# Mutating a minibinder against the B3 domain protein At3g28853

The target was At3g28853, a putative B3 domain-containing protein from Brassicaceae, possibly represented here by a single domain. Its site consisted mainly of β-strands and neighbouring loops, facing helices 2 and 3 of an 89-residue minibinder.

Target sequence: MADNIDLELSLQTNHSMIINKRLTQSDVDYNNRLHLPKREFEQFILPEMEWELVMNLRNSVEVIVKDVNGNEYHVTLVKYQNGHYYFMGKWMDIVRAKGYKRDDEISLLWDKSNEVFYII

Starting binder: MKLSPEEKRLKKIKKAFDKMREKLEKIEKTLDQKEFAEFAHKAIRIIQALYALAKTEEERKLINREASKLYKAMFRLIRKLQKQAKKKQ

Modelled complex:
Amino acid sequence: MADNIDLELSLQTNHSMIINKRLTQSDVDYNNRLHLPKREFEQFILPEMEWELVMNLRNSVEVIVKDVNGNEYHVTLVKYQNGHYYFMGKWMDIVRAKGYKRDDEISLLWDKSNEVFYII
Amino acid sequence: MKLSPEEKRLKKIKKAFDKMREKLEKIEKTLDQKEFAEFAHKAIRIIQALYALAKTEEERKLINREASKLYKAMFRLIRKLQKQAKKKQ
């Protein structure tokens, strides 16, 4: 993994605005947080965000998540002191609305033009 | 016609994206949310696999360009699905 970091960055420098995740138990229980894969988030999502949003991640930032049915959710996006990224705040609202369980797969897509995430 | 190994890989990359685009076009006609979700998850894995197999900068540039087009088309389809869902409410 570490021996391929520079290659992976070179392969991805231009264009993924999407991450996939297989949900863990901690993502769907009462911890009320979604752990975002750090390398994928930093490689594929973060470069497409406005710098002002990025600069405020340690203080948490409210972001909009929409599903394919047009339902709109507000969660907080934060860079925690361990260097990892999470959705927090009202993440459990999405889990309850979708009935997400351990091992379900989701995709998060960043639409930089509208500054929203789509969750599929 | 005899293609070099790189020309064969470029052709396979292009064919993979053509197939994904054709599938997305079919979903755009049905507007089936489940079909789209399954497509999106699979397409992302295919793109990641293509990146892992790429051996040249030309191959990587092709993948980047085609993936960007596909993602933009996926965003447009998401907005269509959202509109369809509101009309059914």

All structures and binding outcomes here were computed, with no affinity measurements behind them. At each step, a script made one mutation in the incumbent, meaning the best design so far.

## Step 1: I44A

I44A was worth a look, because it greatly improved predicted binding. Like isoleucine, alanine at this helix 2 position touched target Ile18 and Asn20. Binder His41 gained a hydrogen bond to the target's Glu105 backbone and binder Phe75 reached target Trp110, although binder Arg79 lost its salt bridge to target Asp111. The smaller side chain probably let the helix settle closer. I44A was carried forward.

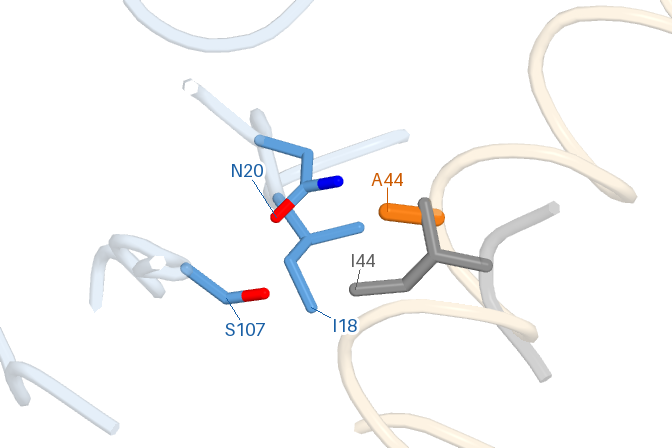
I44A beside target Ile18, Asn20 and Ser107, with the old side chain gray, the new one orange and target residues blue. Throughout, dashed lines are the polar contacts of just the one model drawn; some don't hold up in repeat predictions, and the text doesn't count them.

## Step 2: Y51R

The Y51R variant looked like a worse binder than the incumbent in the prediction. Tyr51, on helix 2, lay against target Phe44. Arginine kept that contact and added a hydrogen bond to target Ser16, which apparently did not compensate for losing the aromatic ring.

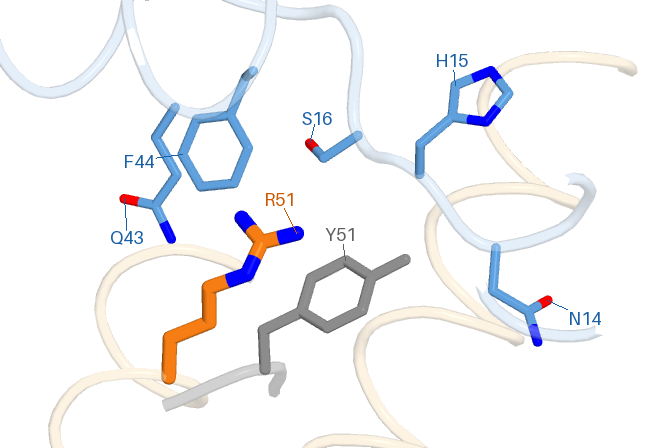
Y51R with target Asn14, His15, Ser16, Gln43 and Phe44.

## Step 3: E57L

The computed verdict on E57L was essentially unchanged binding. Neither glutamate nor leucine at this helix 3 position made lasting contact with the target, which likely explained the indifference. Glu57 stayed.

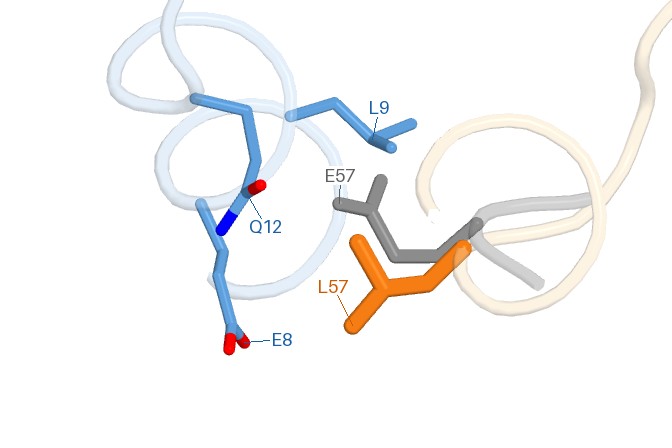
E57L with target Glu8, Leu9 and Gln12.

## Step 4: N64D

The N64D variant showed about the same predicted binding. Asn64, on helix 3, only grazed the target from Gln12 to His15. Aspartate rested against His15, and binder His41 gained a backbone hydrogen bond to target Asn20. Neither brought a clear benefit, so Asn64 stayed.

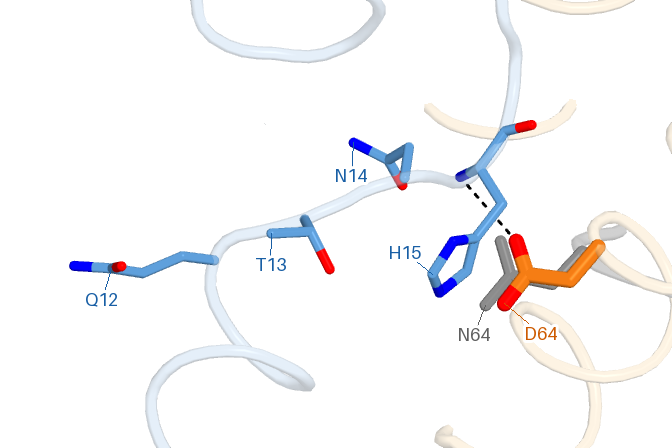
N64D with target Gln12, Thr13, Asn14 and His15.

## Step 5: A40E

The A40E variant, set against the incumbent, was predicted to be a far weaker binder. Ala40, on helix 2, touched target Ile120, whereas the glutamate variant could not be placed reliably. Burying a larger, charged group against a hydrophobic surface was the likely problem.

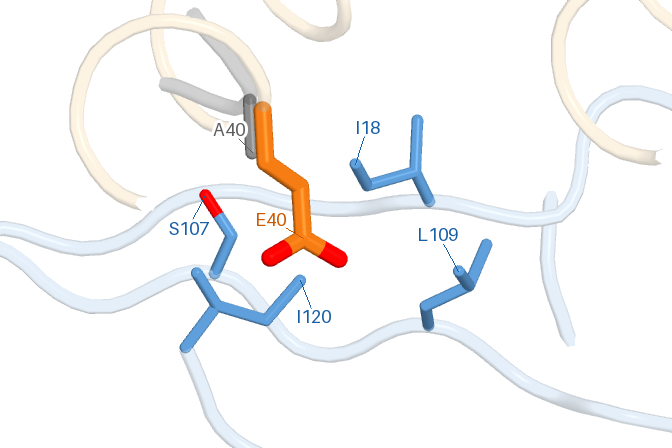
A40E laid onto the earlier design's pose, with target Ile18, Ser107, Leu109 and Ile120.

## Step 6: Y51W

Seemingly, the Y51W variant's predicted affinity was about the same as the incumbent's. Tryptophan leaned on target His15 instead of target Phe44, while binder Ile47 and Met74 picked up target Met17 and Ile18, respectively. Another aromatic ring appeared acceptable but offered no advantage, and Tyr51 stayed.

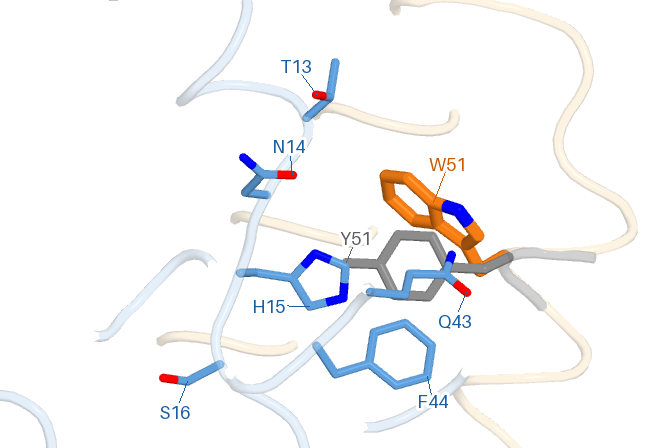
Y51W with target Thr13 through Ser16, Gln43 and Phe44.

## Step 7: Y51L

Y51L was worth a look, because it impaired modelled binding. Leucine still touched target Phe44, but binder Phe75 lost its contact with target Trp110. Together with the arginine and tryptophan results, this suggested that position 51 needed a broad aromatic face more than hydrophobicity alone.

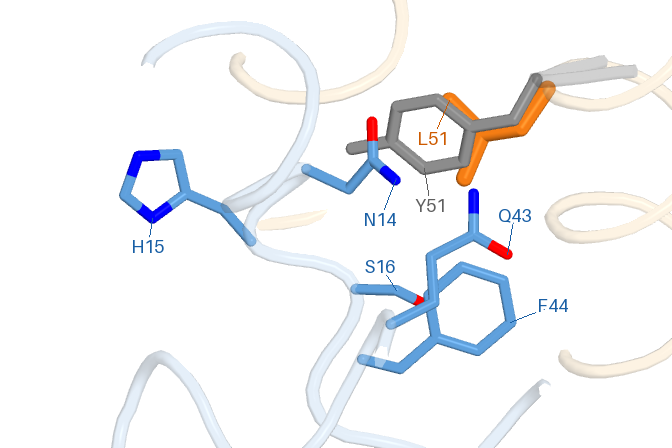
Y51L with target Asn14, His15, Ser16, Gln43 and Phe44.

## Step 8: Q33Y

The Q33Y variant looked like a much worse binder than the incumbent in the model. Gln33, on helix 2, touched target Val68 and hydrogen-bonded to target Asn69. Tyrosine kept only the Val68 contact, and binder His41 lost its bond to the target's Glu105 backbone. The bulky ring may have nudged the helix out of position.

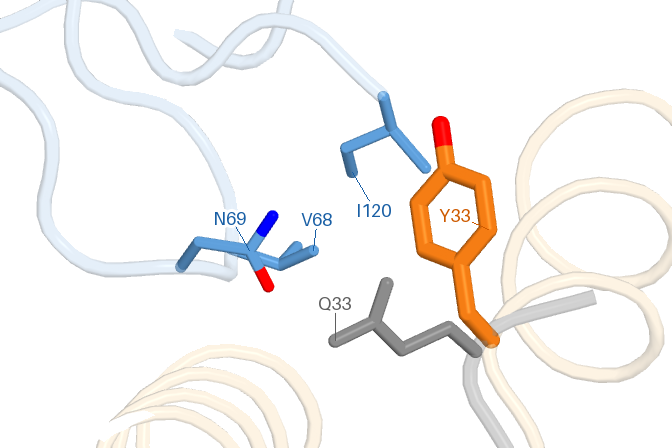
Q33Y with target Val68, Asn69 and Ile120.

## Step 9: A44M

The predicted verdict on A44M was sharply reduced binding. Alanine had sat against target Ile18 and Asn20, but with methionine the binding arrangement became uncertain. As with the original isoleucine, there was probably too little room for the extra atoms.

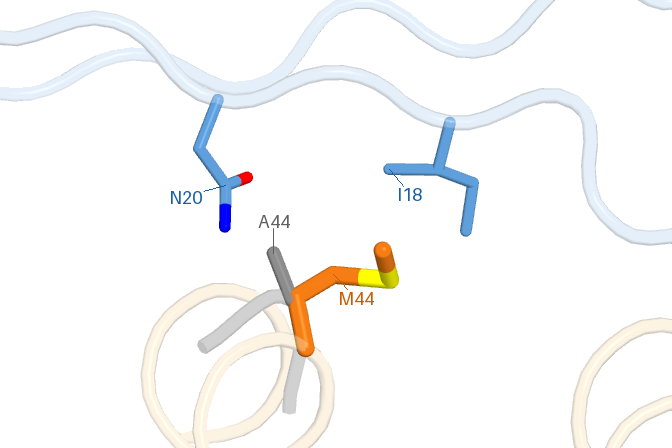
A44M with target Ile18 and Asn20.

## Step 10: A40V

The A40V variant showed better predicted binding. Valine kept alanine's contact with target Ile120 and also reached target Ile18. On helix 3, binder Met74 gained contact with Ile18 and binder Ile78 with Ile120. A compact nonpolar side chain plausibly filled space that glutamate could not occupy comfortably. A40V joined I44A in the incumbent.

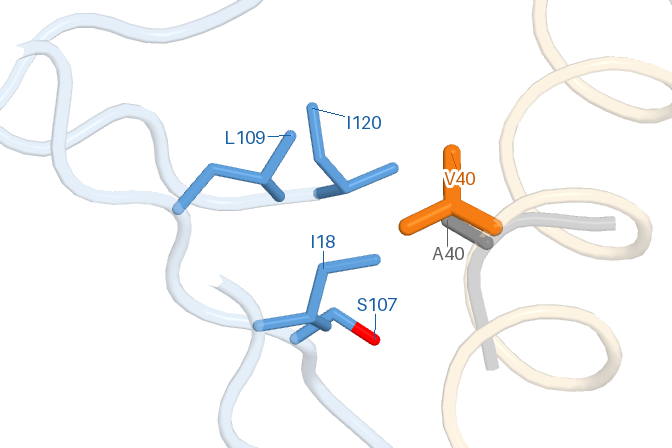
A40V with target Ile18, Ser107, Leu109 and Ile120.

## Step 11: H41R

The H41R variant, set against the incumbent, was computed to be a roughly equivalent binder. His41, on helix 2, lay along target Glu105, Ile106 and Ser107, hydrogen-bonding to the Glu105 backbone and to Ser107. Arginine traded those bonds for a salt bridge to Glu105 and kept the backbone hydrogen bond to target Asn20, while binder Val40 lost contact with target Ile120. The gains and losses apparently cancelled, and His41 stayed.

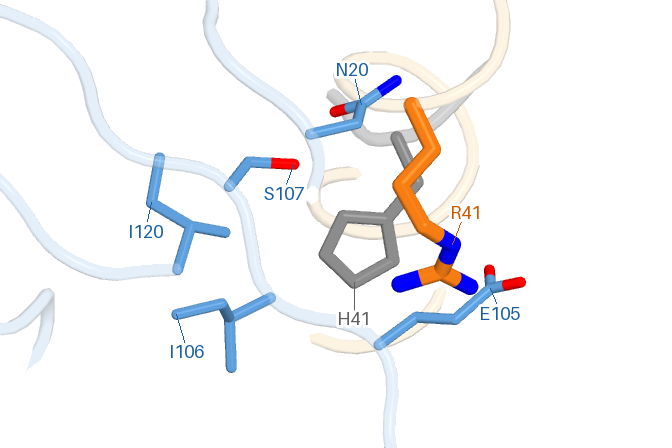
H41R with target Asn20, Glu105, Ile106, Ser107 and Ile120.

## Step 12: F75D

Seemingly, the F75D variant's predicted affinity was far lower than the incumbent's. Phe75, on helix 3, nestled among target Met17, Leu109, Asp111 and Tyr118. With aspartate, no dependable complex emerged. The mutation probably both emptied a largely hydrophobic pocket and put a negative charge near Asp111.

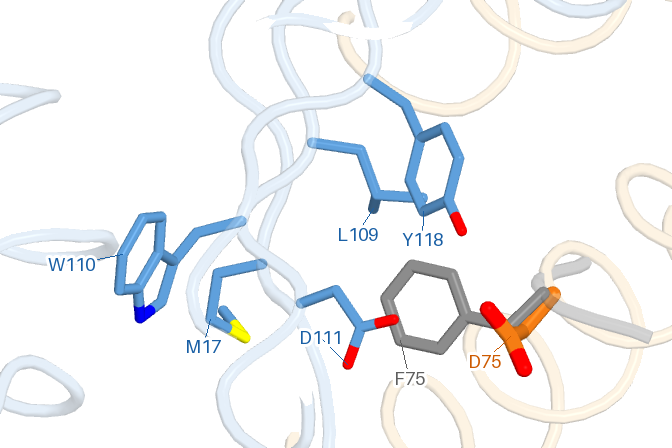
F75D with target Met17, Leu109, Trp110, Asp111 and Tyr118.

## Step 13: Y71L

Y71L was worth a look, because it improved predicted binding. Tyr71, on helix 3, covered target Ser16, Met17 and Ile18, hydrogen-bonding to Ser16 and the Met17 backbone. Leucine covered the same stretch without those bonds, while binder His41 lay less snugly on target Ser107 and binder Met74 lost target Ile18. These losses did not explain the gain, though leucine may simply have fitted better. Y71L was carried forward.

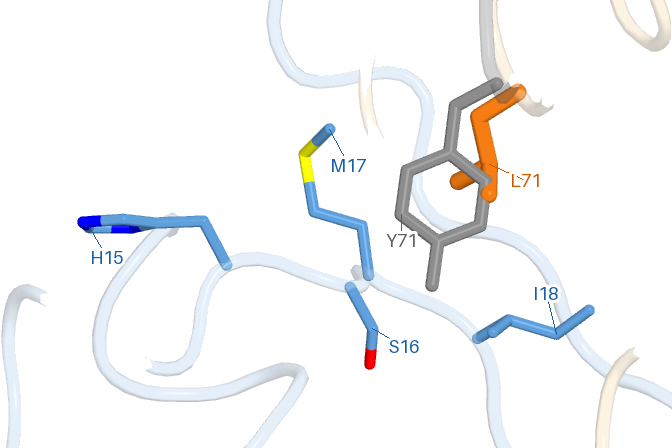
Y71L with target His15, Ser16, Met17 and Ile18.

## Step 14: F36Y

The F36Y variant looked like a far worse binder than the incumbent in the prediction. Phe36, on helix 2, rested against target Val68 and Ile120, whereas the tyrosine variant had no trustworthy placement. The added hydroxyl presumably lacked room or a hydrogen-bond partner in these nonpolar surroundings.

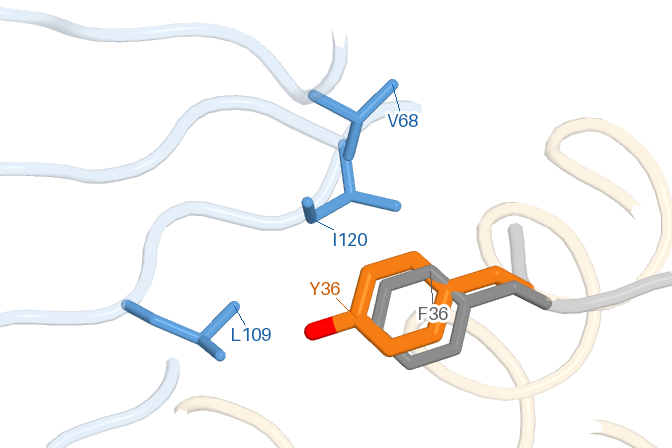
F36Y laid onto the earlier design's pose, with target Val68, Leu109 and Ile120.

## Step 15: A44Y

The modelled verdict on A44Y was reduced binding. Tyrosine added target Ile19 to alanine's contacts with Ile18 and Asn20, while binder Leu71 reached target Leu109 and binder Met74 regained Ile18. Even so, alanine again beat a larger residue. Size could not be the whole story, since methionine had cost more, albeit in an earlier incumbent.

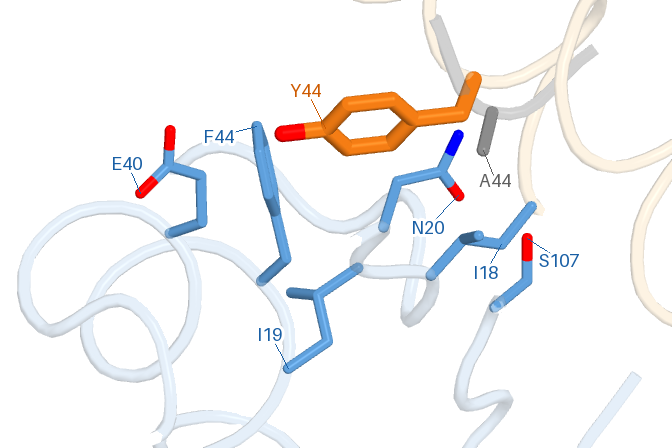
A44Y with target Ile18, Ile19, Asn20, Glu40, Phe44 and Ser107.

## Step 16: Q33A

The Q33A variant showed essentially unchanged predicted binding. Alanine gave up the hydrogen bond to target Asn69 and only brushed target Val68. That bond therefore seemed dispensable, pointing to bulk as the trouble with tyrosine at this position. Gln33 stayed.

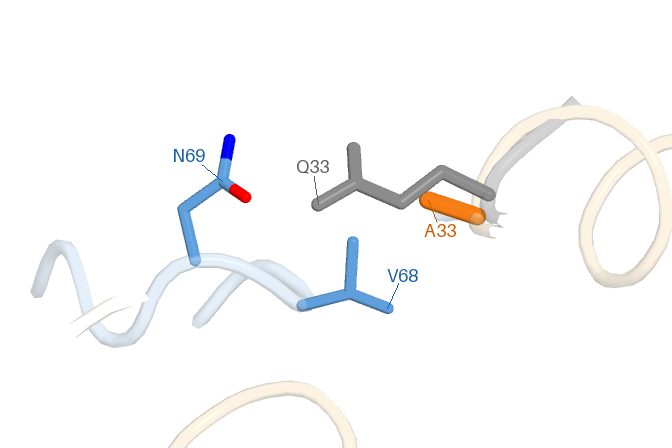
Q33A with target Val68 and Asn69.

## Step 17: I78L

The I78L variant, set against the incumbent, was predicted to be a weaker binder. Ile78, on helix 3, touched target Tyr118 and Ile120. Leucine kept Tyr118 but exchanged Ile120 for target Val68, and binder Leu71 replaced Met74 against target Leu109. Since these side chains are isomers, branching probably made the difference, and Ile78 stayed.

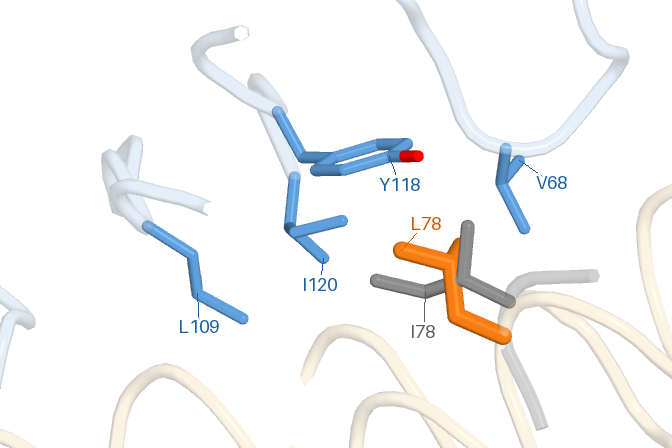
I78L with target Val68, Leu109, Tyr118 and Ile120.

## The resulting design

The best design was A40V/I44A/Y71L. It was predicted to bind far better than the starting binder, with a confidently modelled interface.

Final binder: MKLSPEEKRLKKIKKAFDKMREKLEKIEKTLDQKEFAEFVHKAARIIQALYALAKTEEERKLINREASKLLKAMFRLIRKLQKQAKKKQ

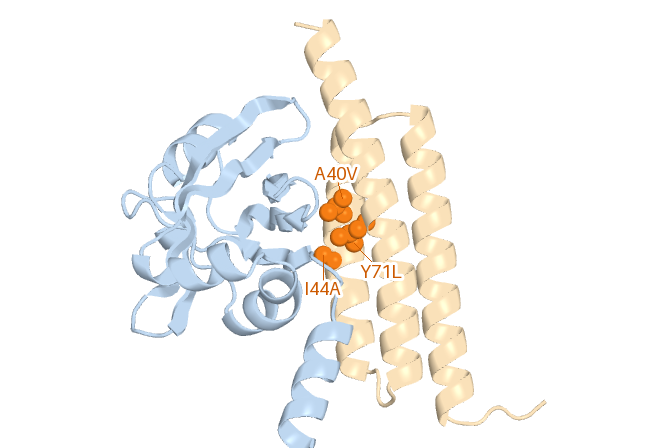
The whole final complex, with the target pale blue, the binder pale orange and the side chains that differ from the start as orange spheres.

## What this target wants from a binder

The predictions favored a closely fitted nonpolar core over target Ile18, Val68, Leu109, Tyr118 and Ile120. On the binder, that meant phenylalanine at 36 and 75, valine at 40, leucine at 71 and isoleucine at 78. Position 44, facing target Ile18 and Asn20, did best with alanine, and position 51 with an aromatic ring.

Around that core, binder position 41 accepted histidine or arginine opposite target Glu105, position 33 accepted glutamine or alanine, and the swaps at 57 and 64 made little difference. Binder Arg45 formed a salt bridge to target Glu105 and binder Gln82 hydrogen-bonded to the target backbone at Asp67 and Val68, but neither was mutated, so their importance remained untested.

The predictions argued against acidic residues at binder positions 40 and 75, a hydroxyl on Phe36, a bulky ring at 33, larger side chains at 44, arginine or leucine at 51, and leucine at 78. Overall, they appeared to reward fit more than extra contacts or hydrogen bonds.